Scientist: Which surface of the target, a head-tail joining protein from a viral metagenome, does this 81-residue binder cover? The sequences come first.
Target: MSEPAVLELELPLERFNMVAAGLQFVIGRPDTEEWLYLLWDKHFDEVLCRCGDMTARVKCVRVFYDDHIKLNKWRIELGKVIATENWGEANPVDIILESTVLG
Starting binder: MPLFEGLSEEQKKVLELILDQIKENEEFLSEESPKNQEAIDNIAEILAKYGLAKEFIEYAKNDKPDSISEEVIKVLEKLEQ

Colleague: A largely greasy patch with charged residues around it. The target's loop residues Leu23, Gln24 and Phe25 are central, joined by Val26, Arg75, Leu78 and Lys80 from its strands and Met18, Ile96 and Leu97 from its helices. The binder covers them mainly with helix 1, helix 2 and the loop between. Structures and binding verdicts alike come from computation, not from experiments.

Scientist: Step 1 has three swaps: Lys13 to Arg, Ile43 to Phe and Asp66 to Thr. Lys13, in helix 1, lies against target Ile96; Ile43, in helix 2, against target Phe25. Asp66, in a loop, has no lasting contact. What happens?

Colleague: Together they are predicted to be harmless, neither gain nor loss, so the starting design remains the incumbent. Arg13 only grazes target Leu97, while Phe43 shifts to target Leu23. Probably little changes because position 13 stays positive and position 43 stays greasy.

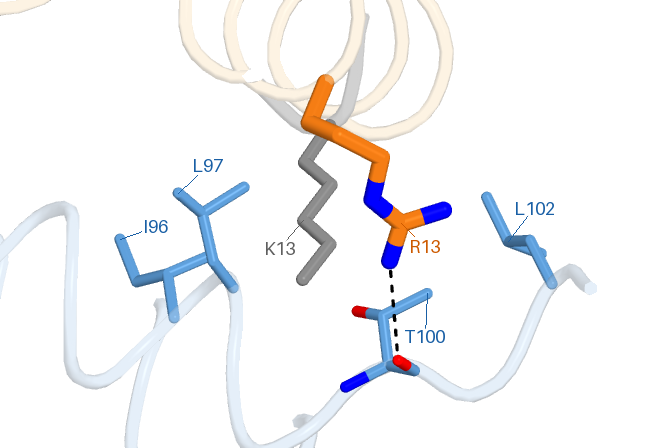
Lys13 to Arg near target Ile96, Leu97, Thr100 and Leu102, with the old side chain gray, the new one orange and the target blue. Each close-up shows one of several predicted models, with close polar atoms joined by dashes; only those that persist from model to model count as bonds in the text.

Scientist: Step 2 swaps Glu10 to Lys, Glu32 to Asp and Glu38 to Gln. Glu10 (helix 1) and Glu32 (loop) touch nothing steadily; Glu38, in helix 2, rests on target Lys80. Better or worse?

Colleague: This design is predicted to bind far more tightly, and it becomes the incumbent. Lys10 forms a salt bridge with target Asp94 and also meets Leu97. Gln38 stays on Lys80 and adds a hydrogen bond to the backbone of target Val81. Asp32 just reaches target Arg62. A positive side chain facing Asp94 is a likely contributor, but the three swaps share the credit.

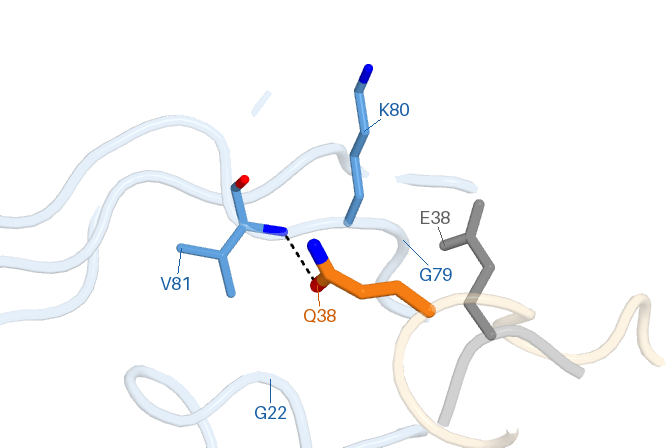
Glu38 to Gln beside target Gly22, Gly79, Lys80 and Val81.

Scientist: Step 3 takes Glu24 to Arg and Leu29 to Asn. Glu24, in helix 1, holds a salt bridge with target Arg15; Leu29, in the following loop, covers target Phe25 and Val26. Does the interface tolerate that?

Colleague: No, the pair is predicted to be very harmful, and the incumbent stays. Arg24 now sits near Arg15, positive against positive, and Asn29 has no steady partner. Lost charge pairing and lost greasy cover could both matter; nothing here separates them.

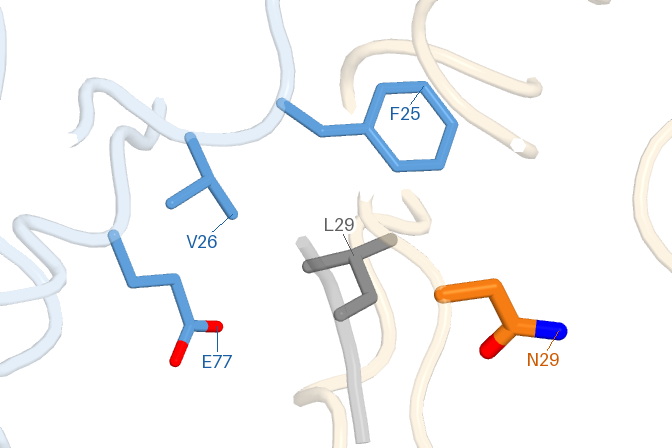
Leu29 to Asn near target Phe25, Val26 and Glu77.

Scientist: In step 4, Phe28 becomes Ile, Asn42 becomes Leu and Lys49 becomes Asp. Phe28, late in helix 1, covers target Val26, Ile69, Asn72 and Arg75, and its own backbone hydrogen-bonds to Arg75. In helix 2, Asn42's side chain hydrogen-bonds to the backbone of target Ala21 and Gly22, and Lys49 grazes target Asn91.

Colleague: The trio is predicted to bind far more weakly, so the incumbent holds. The model no longer settles on a placement, leaving no new contacts to read. One plausible cost is Asn42's hydrogen bonding, which Leu cannot replace.

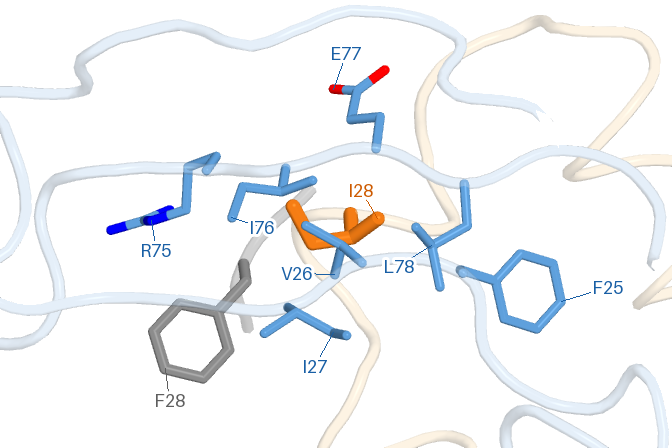
Phe28 to Ile, with the variant laid onto the earlier design's pose, near target Phe25, Val26, Arg75 and Glu77.

Scientist: Step 5 is Lys13 to Arg again, now with Lys54 to Asp. Lys13 lies on target Leu97; Lys54, in helix 3, touches nothing steadily. Is this another quiet change?

Colleague: Far from it: binding is predicted to be much weaker, and the incumbent remains. Yet Arg13 still lies on Leu97, and Asp54 makes no steady contact. The contacts don't explain the drop.

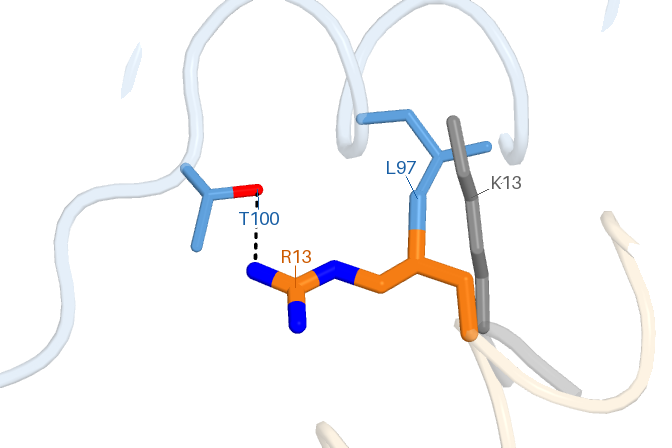
Lys13 to Arg near target Leu97 and Thr100, with the old binder laid onto the new pose.

Scientist: Step 6 returns to Phe28, this time to Met, alongside Glu70 to Lys in helix 4. Phe28 has the same contacts as before, and Glu70 has none that last.

Colleague: Here the prediction is tighter binding, and this design becomes the incumbent. Met28 keeps Val26, Arg75 and the hydrogen bond from its own backbone, but gives up Ile69 and Asn72. Lys70 still touches nothing, while binder Asp32 gains a salt bridge with target Arg62. Met probably works because it is also long and greasy, though the gain belongs to both swaps.

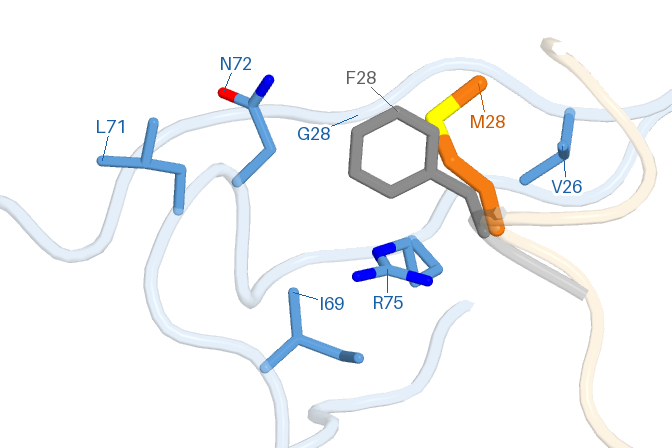
Phe28 to Met near target Val26, Ile69, Asn72 and Arg75.

Scientist: Step 7 makes three swaps in helix 1: Gln21 to Ile, Glu24 to Ala and Glu27 to Asp. Gln21 covers target Met18 and hydrogen-bonds to Gln24 and the backbone of Leu23. Glu24 pairs with target Arg15, and Glu27 grazes target Arg75.

Colleague: They are predicted to be harmful as a set, and the incumbent stays. Ile21 covers Met18 and Leu23 but has no hydrogen bonds; Ala24 reaches nothing; Asp27 still grazes Arg75. The likely cost is polar: hydrogen bonds and a salt bridge vanish together.

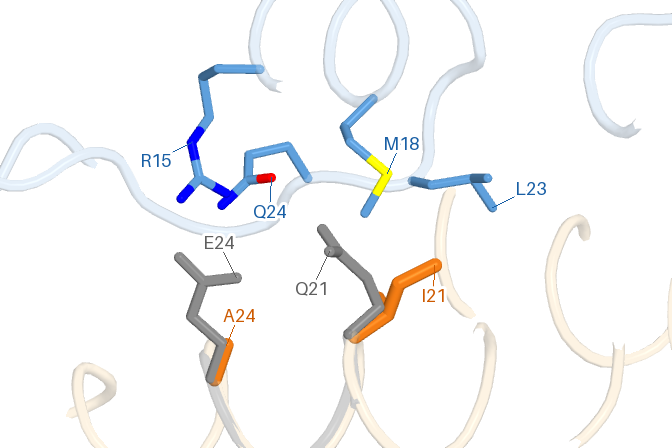
Gln21 to Ile and Glu24 to Ala near target Arg15, Met18, Leu23 and Gln24.

Scientist: Step 8 combines Leu29 to Thr, Ala39 to Gly and Ile68 to Leu. Leu29 covers target Phe25, Val26 and Glu77; Ala39, in helix 2, meets Leu23 and Phe25; Ile68, in helix 4, lies on Phe25.

Colleague: Predicted binding is weaker, so the incumbent is unchanged. Thr29 keeps only Val26, Gly39 just brushes Gly22 and Phe25, and Leu68 stays on Phe25. Two smaller side chains probably leave the greasy surface less well covered.

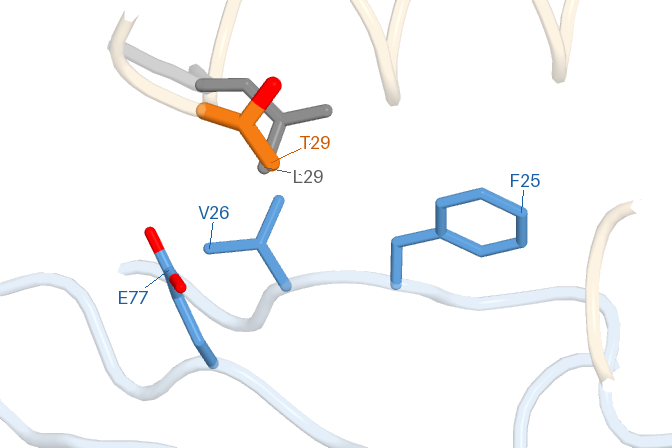
Leu29 to Thr near target Phe25, Val26 and Glu77.

Scientist: Step 9 changes Met1 to Ser, at the chain's start, and Glu26 to Gln, in helix 1. Neither has a steady target contact. Can such swaps matter?

Colleague: Apparently so: the pair is predicted to be helpful, and this design becomes the incumbent. Neither new residue touches the target, and Lys13 even loses its contact with Leu97. The contacts offer no explanation.

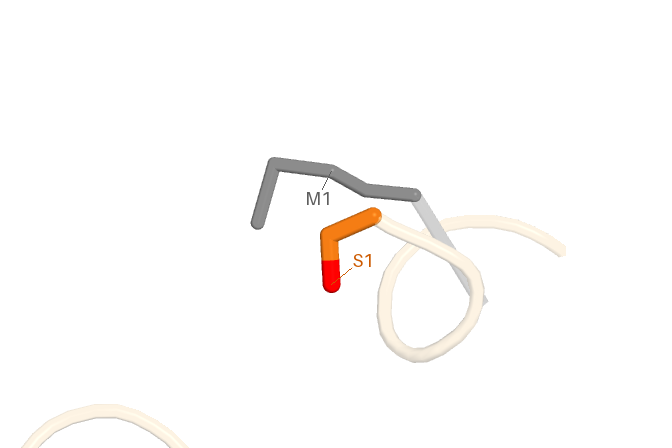
Met1 to Ser, with no target residue close enough to be drawn.

Scientist: Step 10 has Lys10 to Tyr, Ser30 to Asp and Asn36 to Ser. Lys10 pairs with target Asp94. In the loop, Ser30 hydrogen-bonds to target Arg62 and lies on Phe64, while Asn36 covers Phe25 and Gly79 and hydrogen-bonds to the backbone of Gln24, Leu78 and Gly79.

Colleague: Overall, no real change is predicted, and the incumbent stays. Tyr10 hydrogen-bonds to Asp94 and covers Leu97, Asp30 only grazes Arg62, and Ser36 keeps Phe25 but none of the hydrogen bonds. Tyr10's new contacts may offset some of those losses.

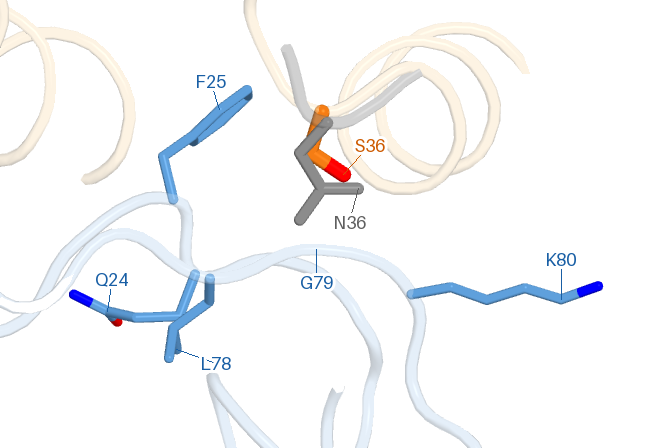
Asn36 to Ser near target Gln24, Phe25, Leu78 and Gly79.

Scientist: Step 11 swaps Glu16 to Leu, Ser30 to Ala and Ile43 to Phe. Glu16, in helix 1, has no steady contact; Ser30 and Ile43 sit as described, on Arg62 and Phe64, and on Phe25.

Colleague: Again the prediction is level, and the incumbent carries on. Leu16 touches nothing, Ala30 keeps Phe64 without the hydrogen bond to Arg62, and Phe43 moves to Leu23. Position 43 probably tolerates Phe because it remains greasy.

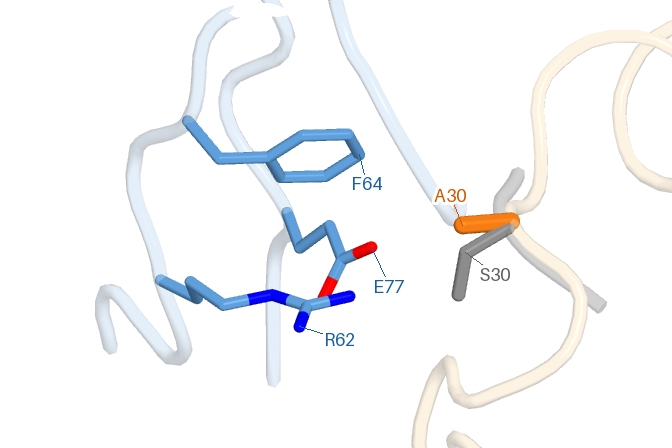
Ser30 to Ala near target Arg62, Phe64 and Glu77.

Scientist: Step 12 pairs Lys13 to Arg with Ile22 to Val, both in helix 1. Lys13 now only grazes target Leu97 and Val101; Ile22 has no steady contact.

Colleague: Both are predicted to be harmless together, with the incumbent retained. Arg13 covers Leu97 and hydrogen-bonds to its backbone, while Val22 still touches nothing. Both swaps are conservative, which fits the flat result.

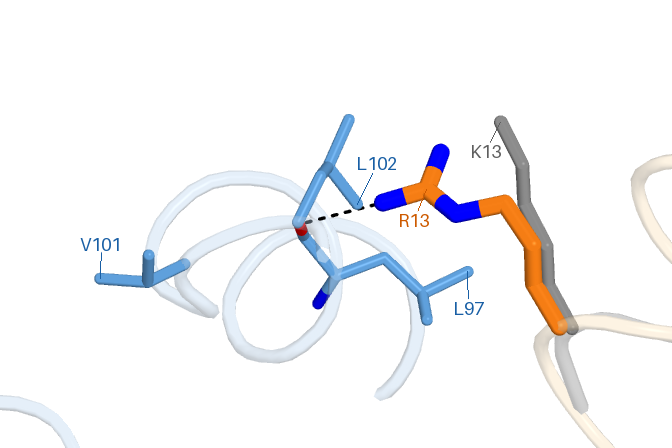
Lys13 to Arg near target Leu97, Val101 and Leu102.

Scientist: Step 13 turns Asn25 to Ile, Lys35 to Gln and Asn36 to Phe. Asn25, in helix 1, covers target Phe25 and Val26 and hydrogen-bonds to Gln24 and the backbone of Phe25 and Val26. Lys35 lies on target Val61, and Asn36 has its full set of contacts.

Colleague: Binding is predicted to be far weaker, and the incumbent stands. No dependable placement emerges. Ile and Phe cannot make the side-chain hydrogen bonds of the two Asn residues, a likely part of the loss.

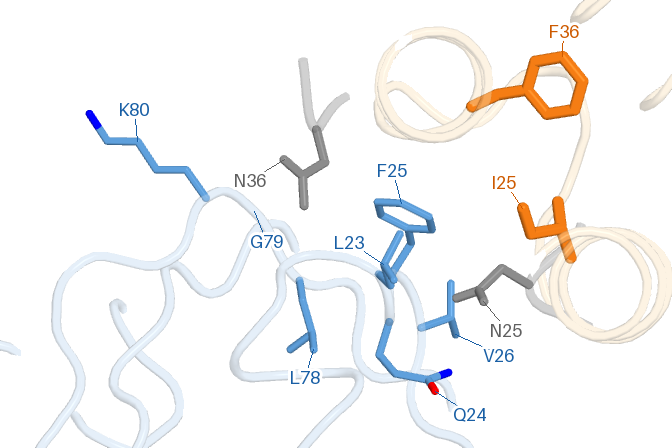
Asn25 to Ile and Asn36 to Phe near target Gln24, Phe25, Val26 and Leu78.

Scientist: Step 14 is Glu27 to Lys with Ile68 to Val. Glu27 grazes target Ile69 and Arg75; Ile68 lies on Phe25.

Colleague: This is predicted to be very harmful, so the incumbent stays. Lys27 loses its light contacts, while Val68 remains on Phe25. Nearby, Ser30 loses Arg62, and Pro34 and Asn36 leave Phe25. A positive Lys may suit the area around Arg75 poorly, but Val68 could share the blame.

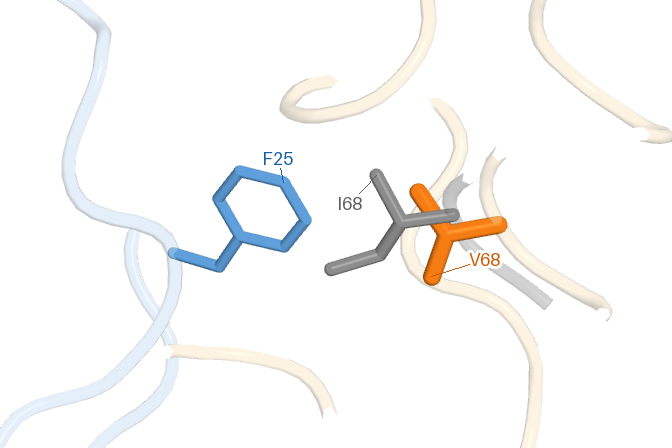
Ile68 to Val beside target Phe25.

Scientist: Step 15 swaps Pro34 to Ala, in the loop, and Ile46 to Tyr, in helix 2. Pro34 covers target Phe25; Ile46 covers Leu23 and Val93.

Colleague: Much weaker binding is predicted, and the incumbent is kept. The modelled complex has no reliable placement. Tyr is bulkier and more polar than Ile, which may not suit that greasy spot.

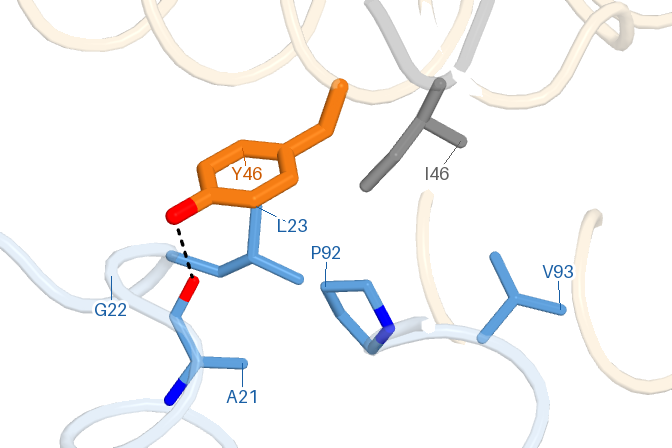
Ile46 to Tyr near target Ala21, Leu23, Pro92 and Val93.

Scientist: Step 16 brings Glu27 to Asn, Asn36 to Tyr and Asn42 to Tyr. Glu27 has light contacts with Ile69 and Arg75, whereas both Asn residues hydrogen-bond to the target's backbone.

Colleague: The set is predicted to bind far more weakly; the incumbent remains. Once more the binder has no trustworthy position. Replacing two compact Asn residues with bulky Tyr is a probable problem.

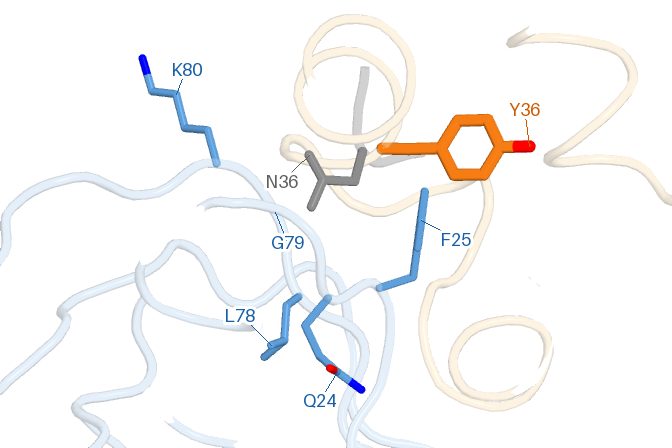
Asn36 to Tyr, with the variant laid onto the earlier design's pose, near target Gln24, Phe25, Leu78 and Gly79.

Scientist: Step 17 tests Asn25 to Met and Lys35 to Tyr. Asn25 still has its hydrogen bonds around Gln24, Phe25 and Val26, and Lys35 still lies on Val61.

Colleague: That is predicted to be severely harmful, and the incumbent holds. The model cannot place the binder with confidence. Met lacks Asn's amide, so the lost hydrogen bonding is a reasonable suspect, with Tyr35 not ruled out.

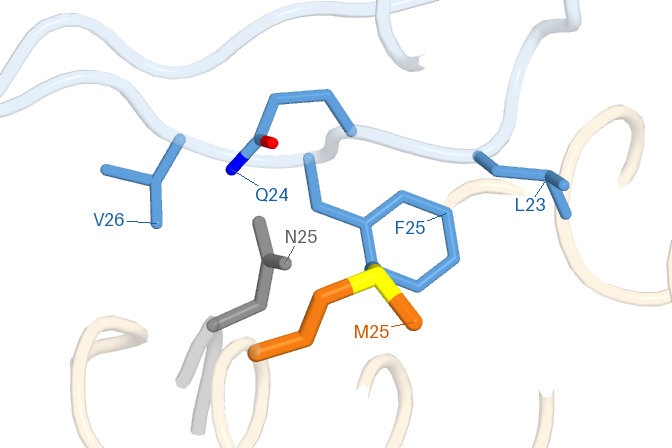
Asn25 to Met near target Leu23, Gln24, Phe25 and Val26.

Scientist: Step 18 takes Lys10 to Val and Ser30 to Glu. Lys10 has its salt bridge with Asp94; Ser30 has Arg62 and Phe64.

Colleague: Little difference is predicted, so the incumbent stays. Val10 merely grazes Leu97, and Glu30 has no steady contact. The contacts alone would suggest a loss, so they don't explain this result.

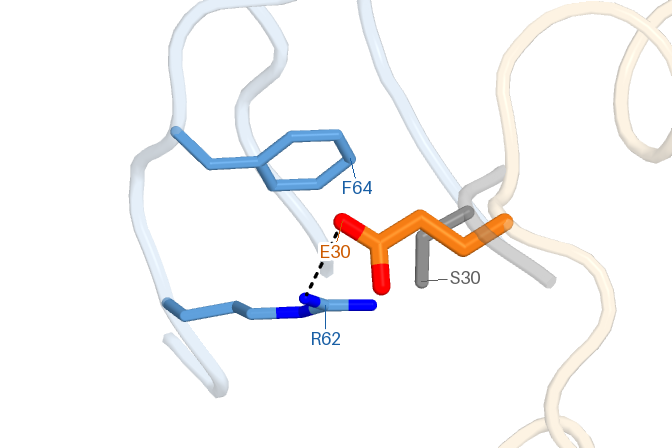
Ser30 to Glu near target Arg62 and Phe64.

Scientist: Step 19 swaps Glu27 to Asp, Met28 to Tyr and Asn36 to His. Glu27 grazes Ile69 and Arg75, Met28 covers Val26 and Arg75, and Asn36 keeps its hydrogen bonds and its place on Phe25 and Gly79.

Colleague: A far weaker binder is predicted, and the incumbent is untouched. No convincing placement survives. Tyr's rigid ring and polar hydroxyl may fit less well than flexible Met, but the swaps cannot be separated.

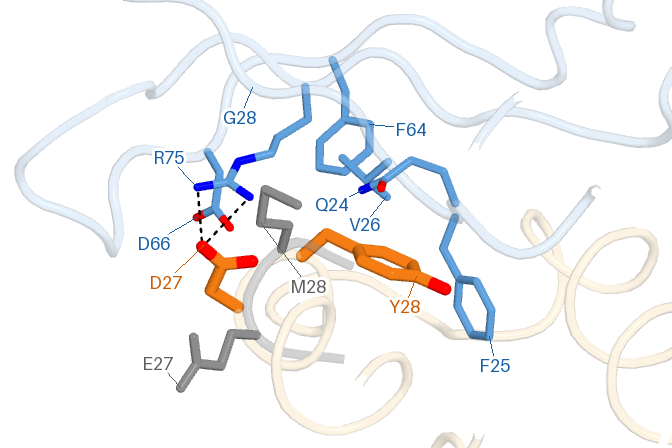
Met28 to Tyr and Glu27 to Asp near target Val26, Gly28, Phe64 and Arg75.

Scientist: With every step told, which design stands?

Colleague: The one from step 9, predicted to bind far more tightly than the start. It carries Met1 to Ser, Glu10 to Lys, Glu26 to Gln, Phe28 to Met, Glu32 to Asp, Glu38 to Gln and Glu70 to Lys.
Final binder: SPLFEGLSEKQKKVLELILDQIKENQEMLSEDSPKNQQAIDNIAEILAKYGLAKEFIEYAKNDKPDSISKEVIKVLEKLEQ

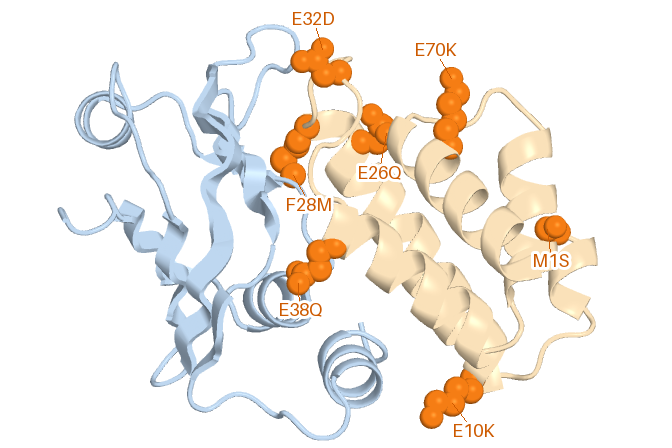
The whole final complex, with the target pale blue, the binder pale orange and the side chains that differ from the start as orange spheres.

Scientist: So what does this target want from a binder?

Colleague: The predictions favor greasy side chains around target Phe25, Leu23 and Val26: Leu29, Ala39, Ile46 and Ile68 were all in sets that lost when changed. Position 43 accepts Ile or Phe. Position 28 favors Met; the sets with Ile or Tyr there failed.

They also favor keeping Asn at 25 and 42, where it hydrogen-bonds to the target's backbone. Asn36 does likewise, and although Ser passed there, the sets with Phe, Tyr or His did not. Glu24 suits target Arg15, and both sets without it did worse.

Some places are forgiving. Position 30 took Asp, Ala or Glu without real change, and Lys10, for all its salt bridge, gave way to Tyr or Val at little cost. What to avoid is a positive charge beside Arg15, and bulky or purely greasy replacements for the hydrogen-bonding Asn residues. Most swaps came in groups, so these are leanings, not proofs.